The target is the bacterial CRISPR type III-B/RAMP module-associated protein Cmr5.

Target sequence: MLNFKNLERDCADSGFLLTNDASNLAKGLSKSDMLLKSDKSKIVNTITKAIGVLSADGPFAYIIWLEYKGSQKDESENIEERVAKIIHQKSFELLKKEEFIKNSNNYKELREIFIGKNENPGICHDIYQMFLVKGILEKMLTYALYSARALEVKETKEKEE

Starting minibinder sequence: MREAIRRIALEFVEFNLSSAGRLYEENGGDNYEEFEEDLRYAREVMLDSIERYIEELAEEEEE

Here is the predicted structure of the unmutated complex.
């Protein structure tokens, strides 16, 4: 039987790490000691879009969205594209930790892992796994979203007056 | 119940793959022959899985 207590914690840990990595990346790109408010908005919006695709369109569509949103250029300066790349990586890592992925260390193979090949069944080969994967990734993104909304940002002088 | 489960699973599969195709085209995917083959295969294996699951449920209910 699956240990659902460990699953929830794994989803939360992955979500918090996703947001932390996104914040650190944004600060690096903006060359700022603290996260800019506009960058926080881009992180929140990207996670929100990912949740929307996953929940409304499904996990396979979600993987396709991640491939195009996060991998169009190797070293993008677009924060939203870089956050989508982080989401892609964290999705892979979480599914690997939860044992849906056995023989890969490359997040870019996630589509192939879903589809499978000949004698190597993929996640799509078991409709139960498709629904489980959807729920697991939704939990991770939900934790990531709430963590992102709570990110501390550079205060502006206008807030004081 | 079995029929409701089957319907939900089929709609999940069809909407998921339809959306994947749309997202691929909207984002400028240009290797569509390979991608469409992936979609066709994914549909086939997911539909097979649904049928197996439904058959298993029917056998359990008869027992």
């Amino acid at each position: 039987m699956l240990n659902f207590k460990n699953l929830e914690r794994d989803c939360a840990d992955s979500g918090f790490l996703l947001t932390n990595d996104a914040s650190n990346l944004a600060k690096g790109l903006s060359k700022s000691d603290m996260l800019l408010k506009s960058d926080k908005s881009k992180i929140v919006n990207t996670i929100t879009k990912a949740i929307g695709v996953l929940s409304a369109d499904g996990p396979f569509a979600y993987i396709i969205w991640l491939e195009y949103k996060g991998s169009q250029k190797d070293e993008s300066e677009n924060i939203e594209e870089r956050v989508a790349k982080i989401i892609h990586q964290k999705s892979f890592e979480l599914l690997k930790k939860e044992e849906f992925i056995k023989n890969s260390n490359n997040y870019k193979e996630l589509r192939e892992i879903f589809i499978g090949k000949n004698e190597n069944p993929g996640i799509c080969h078991d409709i139960y796994q498709m629904f489980l994967v959807k729920g697991i990734l939704e939990k991770m993104l939900t934790y990531a979203l709430y963590s992102a909304r709570a990110l501390e940002v550079k205060e502006t002088k206008e807030k004081e007056e | 119940m079995r029929e409701a489960i089957r319907r939900i699973a089929l709609e999940f599969v069809e909407f998921n793959l339809s959306s994947a195709g749309r997202l691929y085209e909207e984002n400028g995917g240009d290797n569509y022959e390979e991608f469409e083959e992936d979609l066709r295969y994914a549909r086939e294996v997911m539909l097979d899985s649904i049928e197996r699951y439904i058959e298993e449920l029917a056998e359990e209910e008869e027992e």

All structures and binding outcomes described here were computed, and none was measured.

The first trial changed the binder's leucine 39 to proline. Leu39, in the second helix, lay against the target's Phe60. Compared with the incumbent (the best design so far, here the starting one), the swap was predicted to reduce affinity sharply. No reliable bound arrangement emerged. Proline cannot donate a backbone hydrogen bond, so it probably disturbed the helix while also removing a hydrophobic contact.

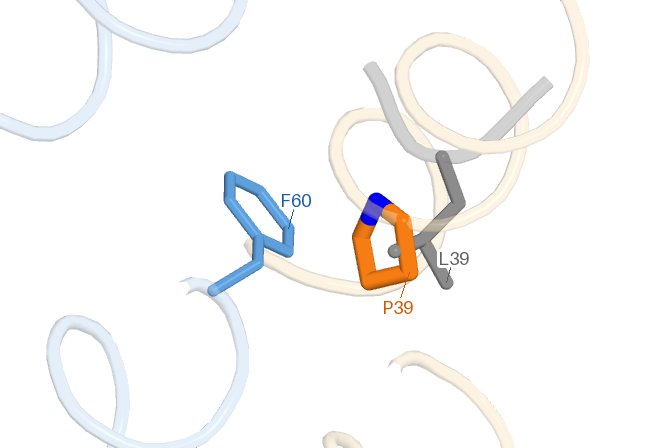
Leucine 39 to proline beside Phe60, with the old side chain gray, the new one orange and target residues blue, as in all the close-ups. In every panel, a dashed line is a polar contact in that particular model; the text counts only contacts that most of the models share.

The second trial changed serine 49 to valine. Ser49, also in the second helix, touched the target's Asp126 and Ile127 and hydrogen-bonded to the Ile127 backbone. Given this swap, the binder was expected to bind far worse. Its placement became uncertain, plausibly because valine has no hydroxyl to offer that backbone.

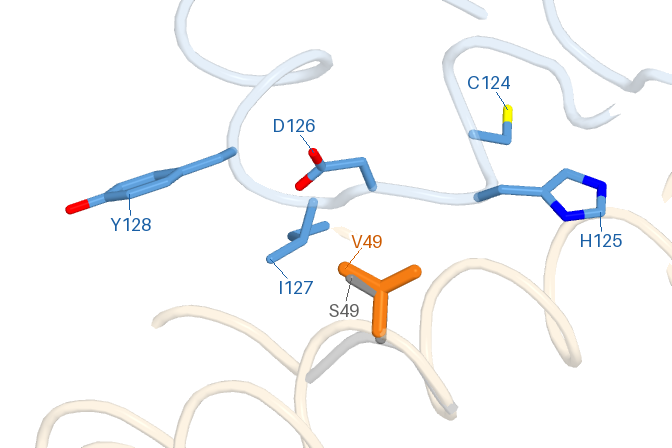
Serine 49 to valine, with the variant laid onto the earlier design's pose, near target residues Cys124 to Tyr128.

Next came alanine 20 to glutamate. Ala20, in the first helix, sat against the target's Phe60 and Ala61. In the model, the variant bound far less strongly than the incumbent and had no dependable pose. A snug, nonpolar site likely had little room for a longer side chain, particularly a charged one.

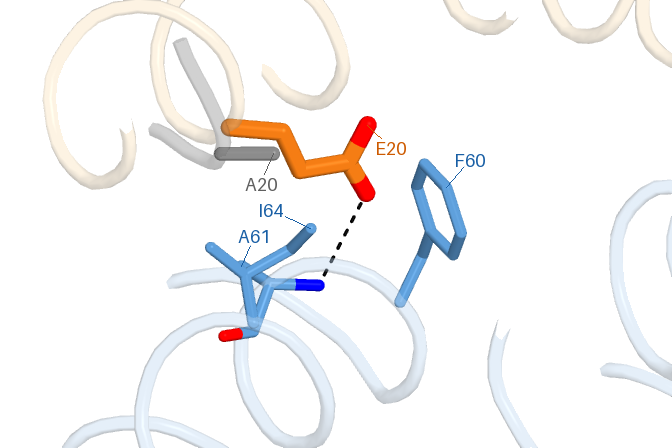
Alanine 20 to glutamate near the target's Phe60, Ala61 and Ile64.

The fourth trial changed arginine 22 to asparagine, at a first-helix position that only grazed the target's Asp57. Once this swap was in the sequence, predicted affinity was about the same, and the incumbent stayed. Asn22 made no lasting contact with the target, suggesting that the arginine had contributed little.

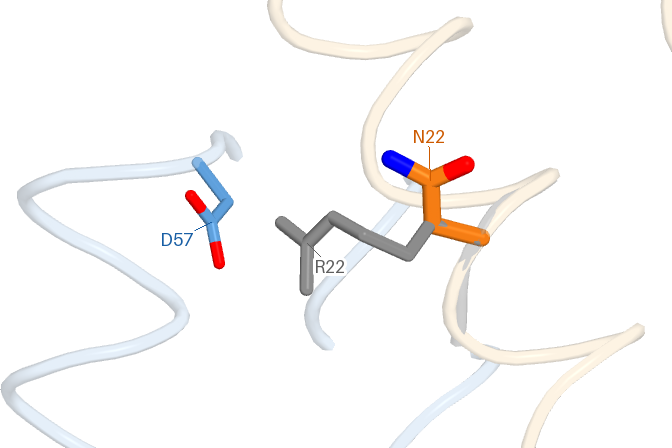
Arginine 22 to asparagine near the target's Asp57.

The fifth trial changed serine 49 to lysine, replacing the side chain that met the target's Asp126 and Ile127. The complex was predicted to form far less readily, and the binder could not be placed with confidence. Lysine might have seemed a good partner for Asp126, but its long chain probably could not reproduce serine's close backbone hydrogen bond.

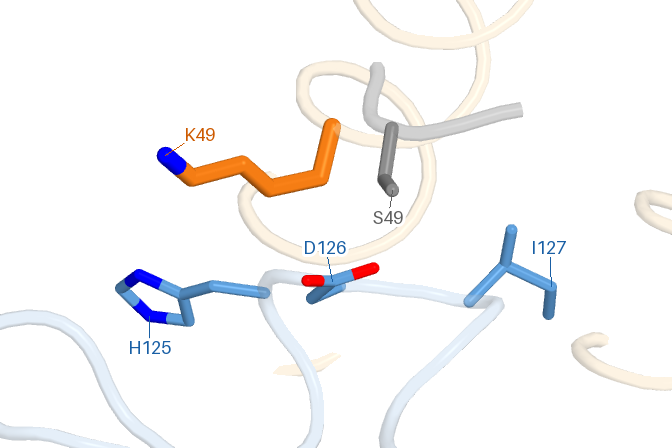
Serine 49 to lysine near the target's His125, Asp126 and Ile127.

The sixth trial changed alanine 20 to tryptophan, again opposite the target's Phe60 and Ala61. This swap was predicted to reduce affinity greatly relative to the incumbent, and it gave no convincing pose. Since both a charged and an aromatic replacement fared badly, limited space was the likeliest shared cause.

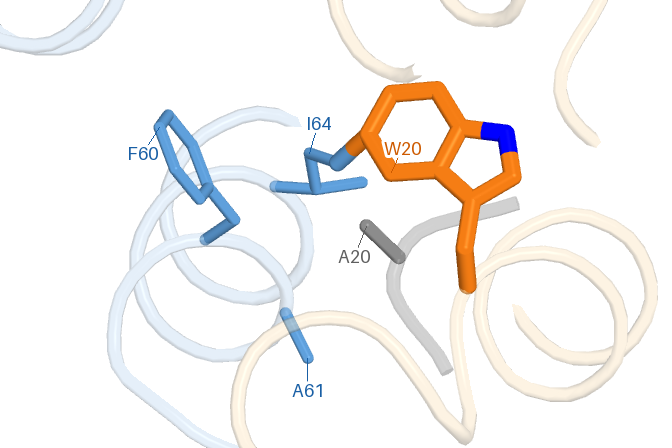
Alanine 20 to tryptophan near the target's Phe60, Ala61 and Ile64.

Methionine 46 to valine followed. From the second helix, Met46 reached the target's Cys124, Ile127 and Met130. With valine there, the binder was expected to bind worse, and its position on the target was unresolved. Valine is hydrophobic too, but being short and branched, it probably could not fill the space that flexible methionine occupied.

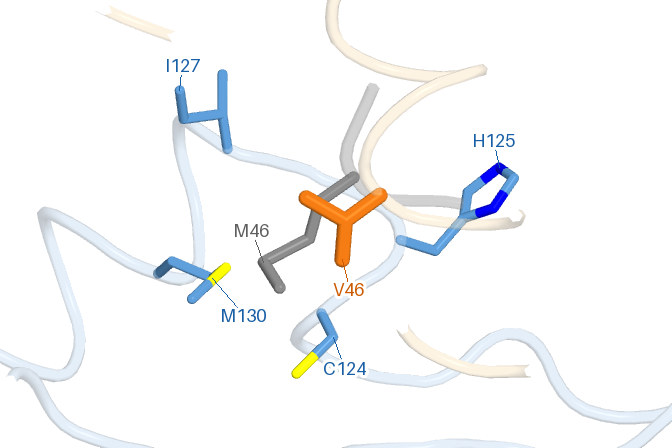
Methionine 46 to valine near the target's Cys124, His125, Ile127 and Met130.

The eighth trial changed phenylalanine 15 to asparagine. Phe15, in the first helix, rested on the target's Ala56 and Asp57. The variant was computed to bind more strongly and became the incumbent. Asn15 only brushed those residues, while elsewhere the binder's Tyr41 gained a hydrogen bond to the target's Asn118. A small polar residue may have suited the surroundings of Asp57 better than an aromatic ring, though the local contacts did not explain the gain.

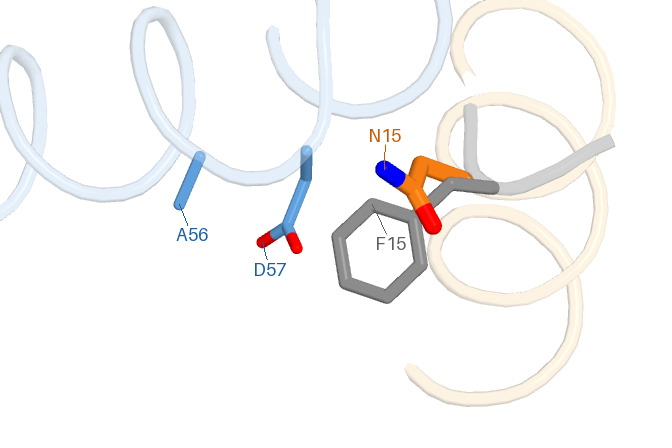
Phenylalanine 15 to asparagine beside the target's Ala56 and Asp57.

The ninth trial changed serine 49 to alanine. In the new incumbent, Ser49 hydrogen-bonded to the backbone of the target's His125 and Ile127 and touched Asp126 and Ile127. With alanine in place, predicted affinity was lower. Ala49 touched His125 and Asp126 without those bonds. The binder's Phe35, Tyr41 and Met46 also lost their respective contacts with Arg111, Asn118 and Ile127. Alanine is essentially serine without its hydroxyl, so smallness alone appeared insufficient here.

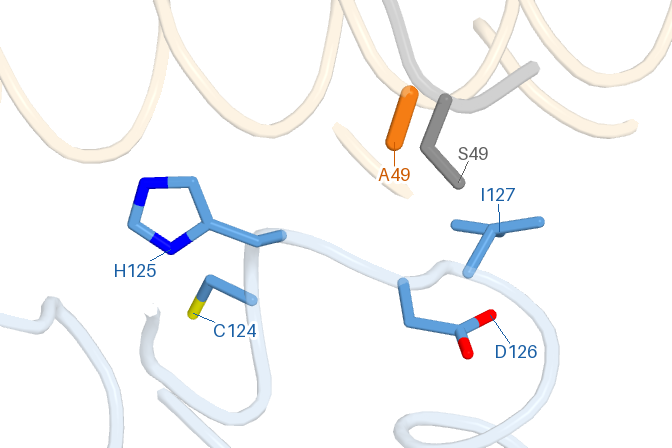
Serine 49 to alanine near the target's Cys124, His125, Asp126 and Ile127.

The tenth trial changed serine 19 to leucine. Ser19, in the first helix, touched the target's Asp57 and hydrogen-bonded to it. After the swap, the complex was expected to form much less readily, and no trustworthy pose was found. Leucine presumably removed the bond and pressed a greasy side chain against a charged group.

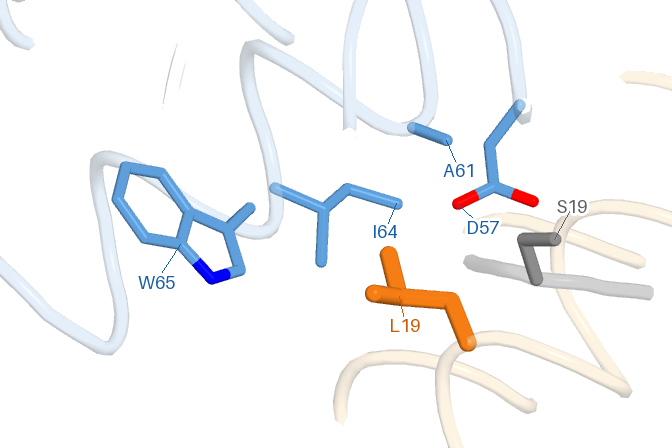
Serine 19 to leucine near the target's Asp57, Ala61, Ile64 and Trp65.

The eleventh trial changed asparagine 16 to valine. Asn16, in the first helix, lay against the target's Gly58 and Phe60, hydrogen-bonded to the backbone of Phe60 and Ala61, and shared a backbone-to-backbone bond with Asp57. Compared with the incumbent, the swap was predicted to weaken binding severely, and the pose became uncertain. Valine's side chain cannot accept hydrogen bonds, which likely left the target's backbone without a partner.

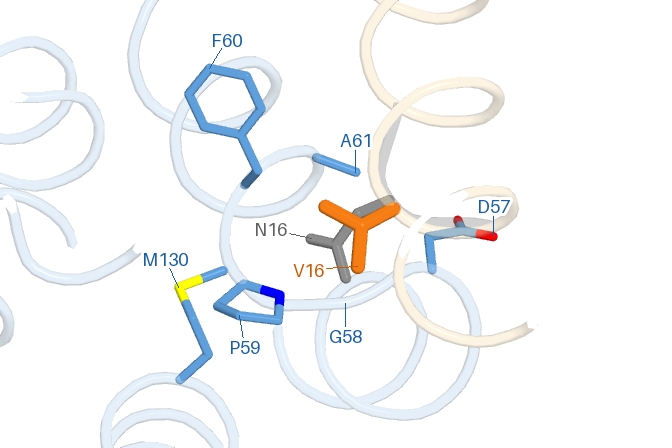
Asparagine 16 to valine near the target's Asp57 to Ala61 and Met130.

Then came glycine 28 to isoleucine, at a first-helix position with no persistent target contact. Given this swap, the binder was expected to bind better, and the variant became the incumbent. Ile28 settled against the target's Tyr68, while the binder's Tyr24 left Tyr68 and gained contact with Ile64. Salt bridges from the binder's Arg22 to Asp57 and from its Asp38 to Arg111 were lost. New hydrophobic packing, perhaps helped by replacing a flexible glycine in a helix, apparently outweighed them.

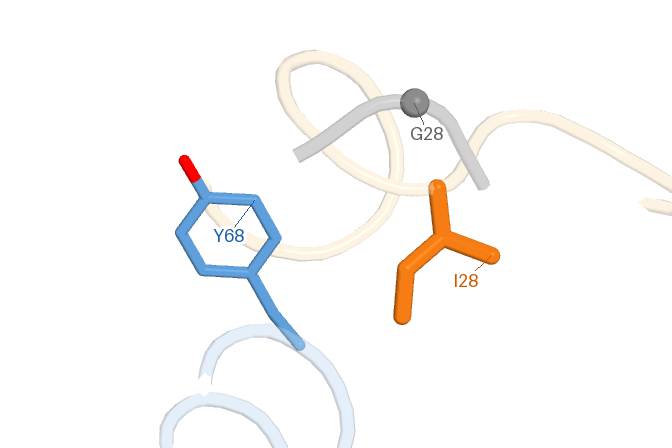
Glycine 28 to isoleucine beside the target's Tyr68.

The thirteenth trial changed arginine 40 to glutamine. Arg40, in the second helix, had no regular partner on the target. In the model, the variant bound about as strongly as the incumbent, which was retained. Gln40 also stayed clear of the target, probably explaining the tolerance. The binder's Tyr41 lost its bond to Asn118 at no evident cost.

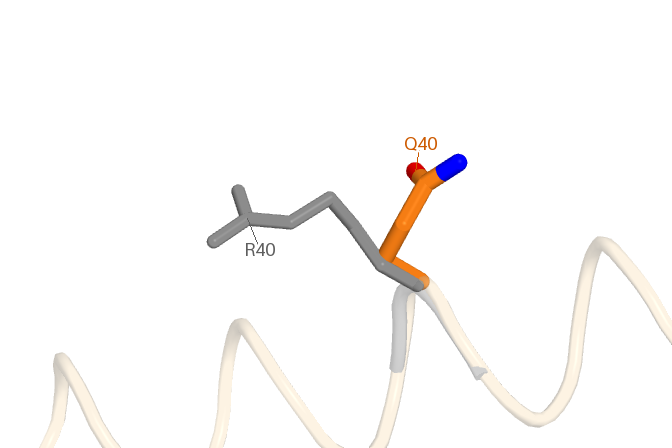
Arginine 40 to glutamine, with no target residue close enough to be drawn.

The fourteenth trial changed tyrosine 41 to glutamine. From the second helix, Tyr41 contacted the target's Ile115, Lys117 and His125 and hydrogen-bonded to His125 and to Asn118, including its backbone. Once glutamine was in the sequence, computed affinity was far lower. Gln41 kept only the Ile115 contact. The binder's Ala20 gained contact with Ile64 and its Asp38 regained the Arg111 salt bridge, but these did not compensate. Glutamine likely lacked both the ring's broad surface and the hydroxyl's reach.

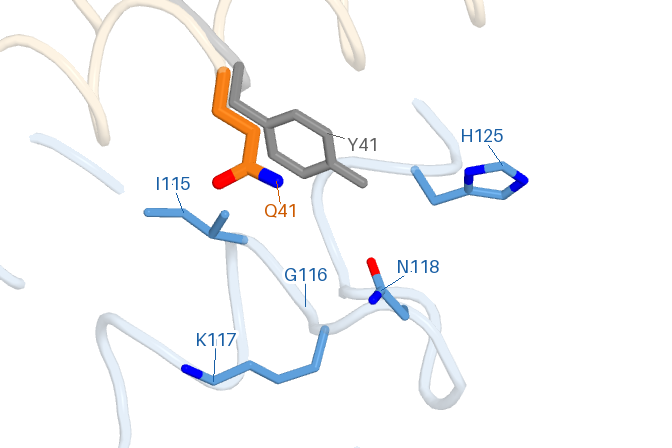
Tyrosine 41 to glutamine near the target's Ile115 to Asn118 and His125.

The fifteenth trial changed asparagine 16 to aspartate. Asn16 still touched the target's Gly58 and Phe60 and bonded to the backbone of Asp57, Phe60 and Ala61. The complex was predicted to form more readily, and the variant became the incumbent. Asp16 kept all those contacts and added Pro59. The binder's Phe12 reached Lys134, and its Asn15 now hydrogen-bonded to the backbone of Ala56 and Asp57. Phe60 and Ala61 lie at the start of a target helix, where free backbone NH groups favor a negatively charged acceptor. Aspartate probably capped that helix better than asparagine, whereas valine could not cap it at all.

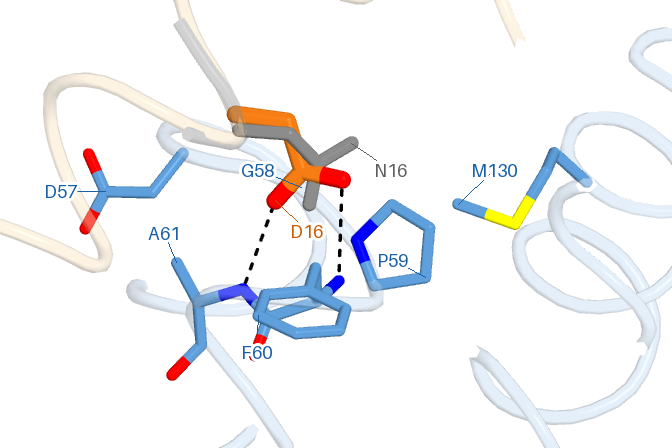
Asparagine 16 to aspartate near the target's Asp57 to Ala61 and Met130.

The sixteenth trial revisited serine 49 to alanine in this incumbent, where Ser49 still bonded to the backbone of the target's His125 and Ile127 and touched Asp126 and Ile127. The swap was predicted to reduce affinity steeply. Ala49 touched only Asp126. Although the binder's Tyr53 gained contact with Ile127, Phe35 lost Phe60, Met46 lost Ile127, and Tyr41 lost its hydrogen bond to His125. As with every replacement tried here, the missing hydroxyl was the likely cause.

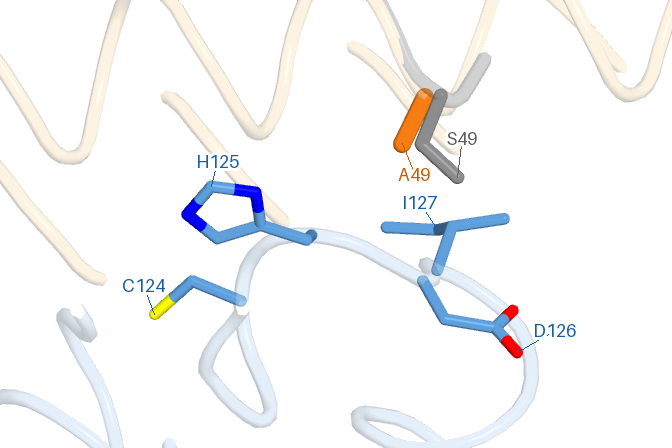
Serine 49 to alanine near target residues Cys124 to Ile127.

The best design overall carried phenylalanine 15 to asparagine, glycine 28 to isoleucine and asparagine 16 to aspartate. It was predicted to bind far better than the starting design, with a confidently modelled interface.

Final sequence: MREAIRRIALEFVENDLSSAGRLYEENIGDNYEEFEEDLRYAREVMLDSIERYIEELAEEEEE

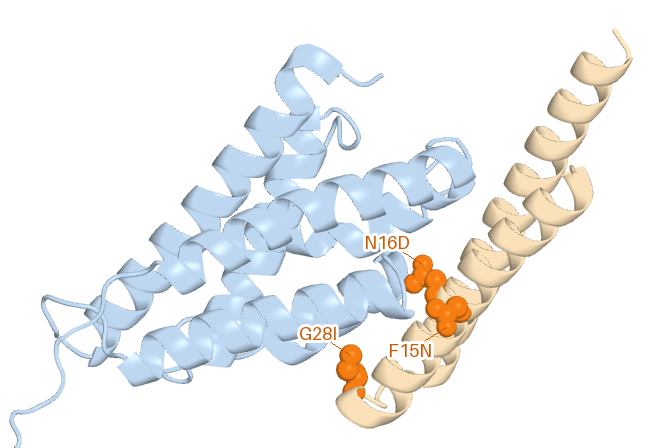
The whole final complex, with the target pale blue, the binder pale orange and the side chains that differ from the start as orange spheres.

Against Cmr5, the predictions favored precise hydrogen bonds set within hydrophobic packing. On the binder's first helix, they preferred aspartate at 16 for the backbone of the target's Phe60 and Ala61, serine at 19 for Asp57, and asparagine over phenylalanine at 15. Position 20 suited tiny alanine, and isoleucine at 28 extended the packing to Tyr68. On the second helix, they favored leucine at 39 against Phe60, tyrosine at 41 against Ile115 and His125, a long hydrophobic methionine at 46, and serine at 49 for the backbone of His125 and Ile127. The binder's Phe12 and Phe35 also packed broadly but were never varied, while positions 22 and 40 tolerated neutral polar replacements. The predictions argued against proline at 39, bulk at 20, shorter side chains at 41 and 46, and giving up the short hydrogen-bonding side chains at 16, 19 and 49.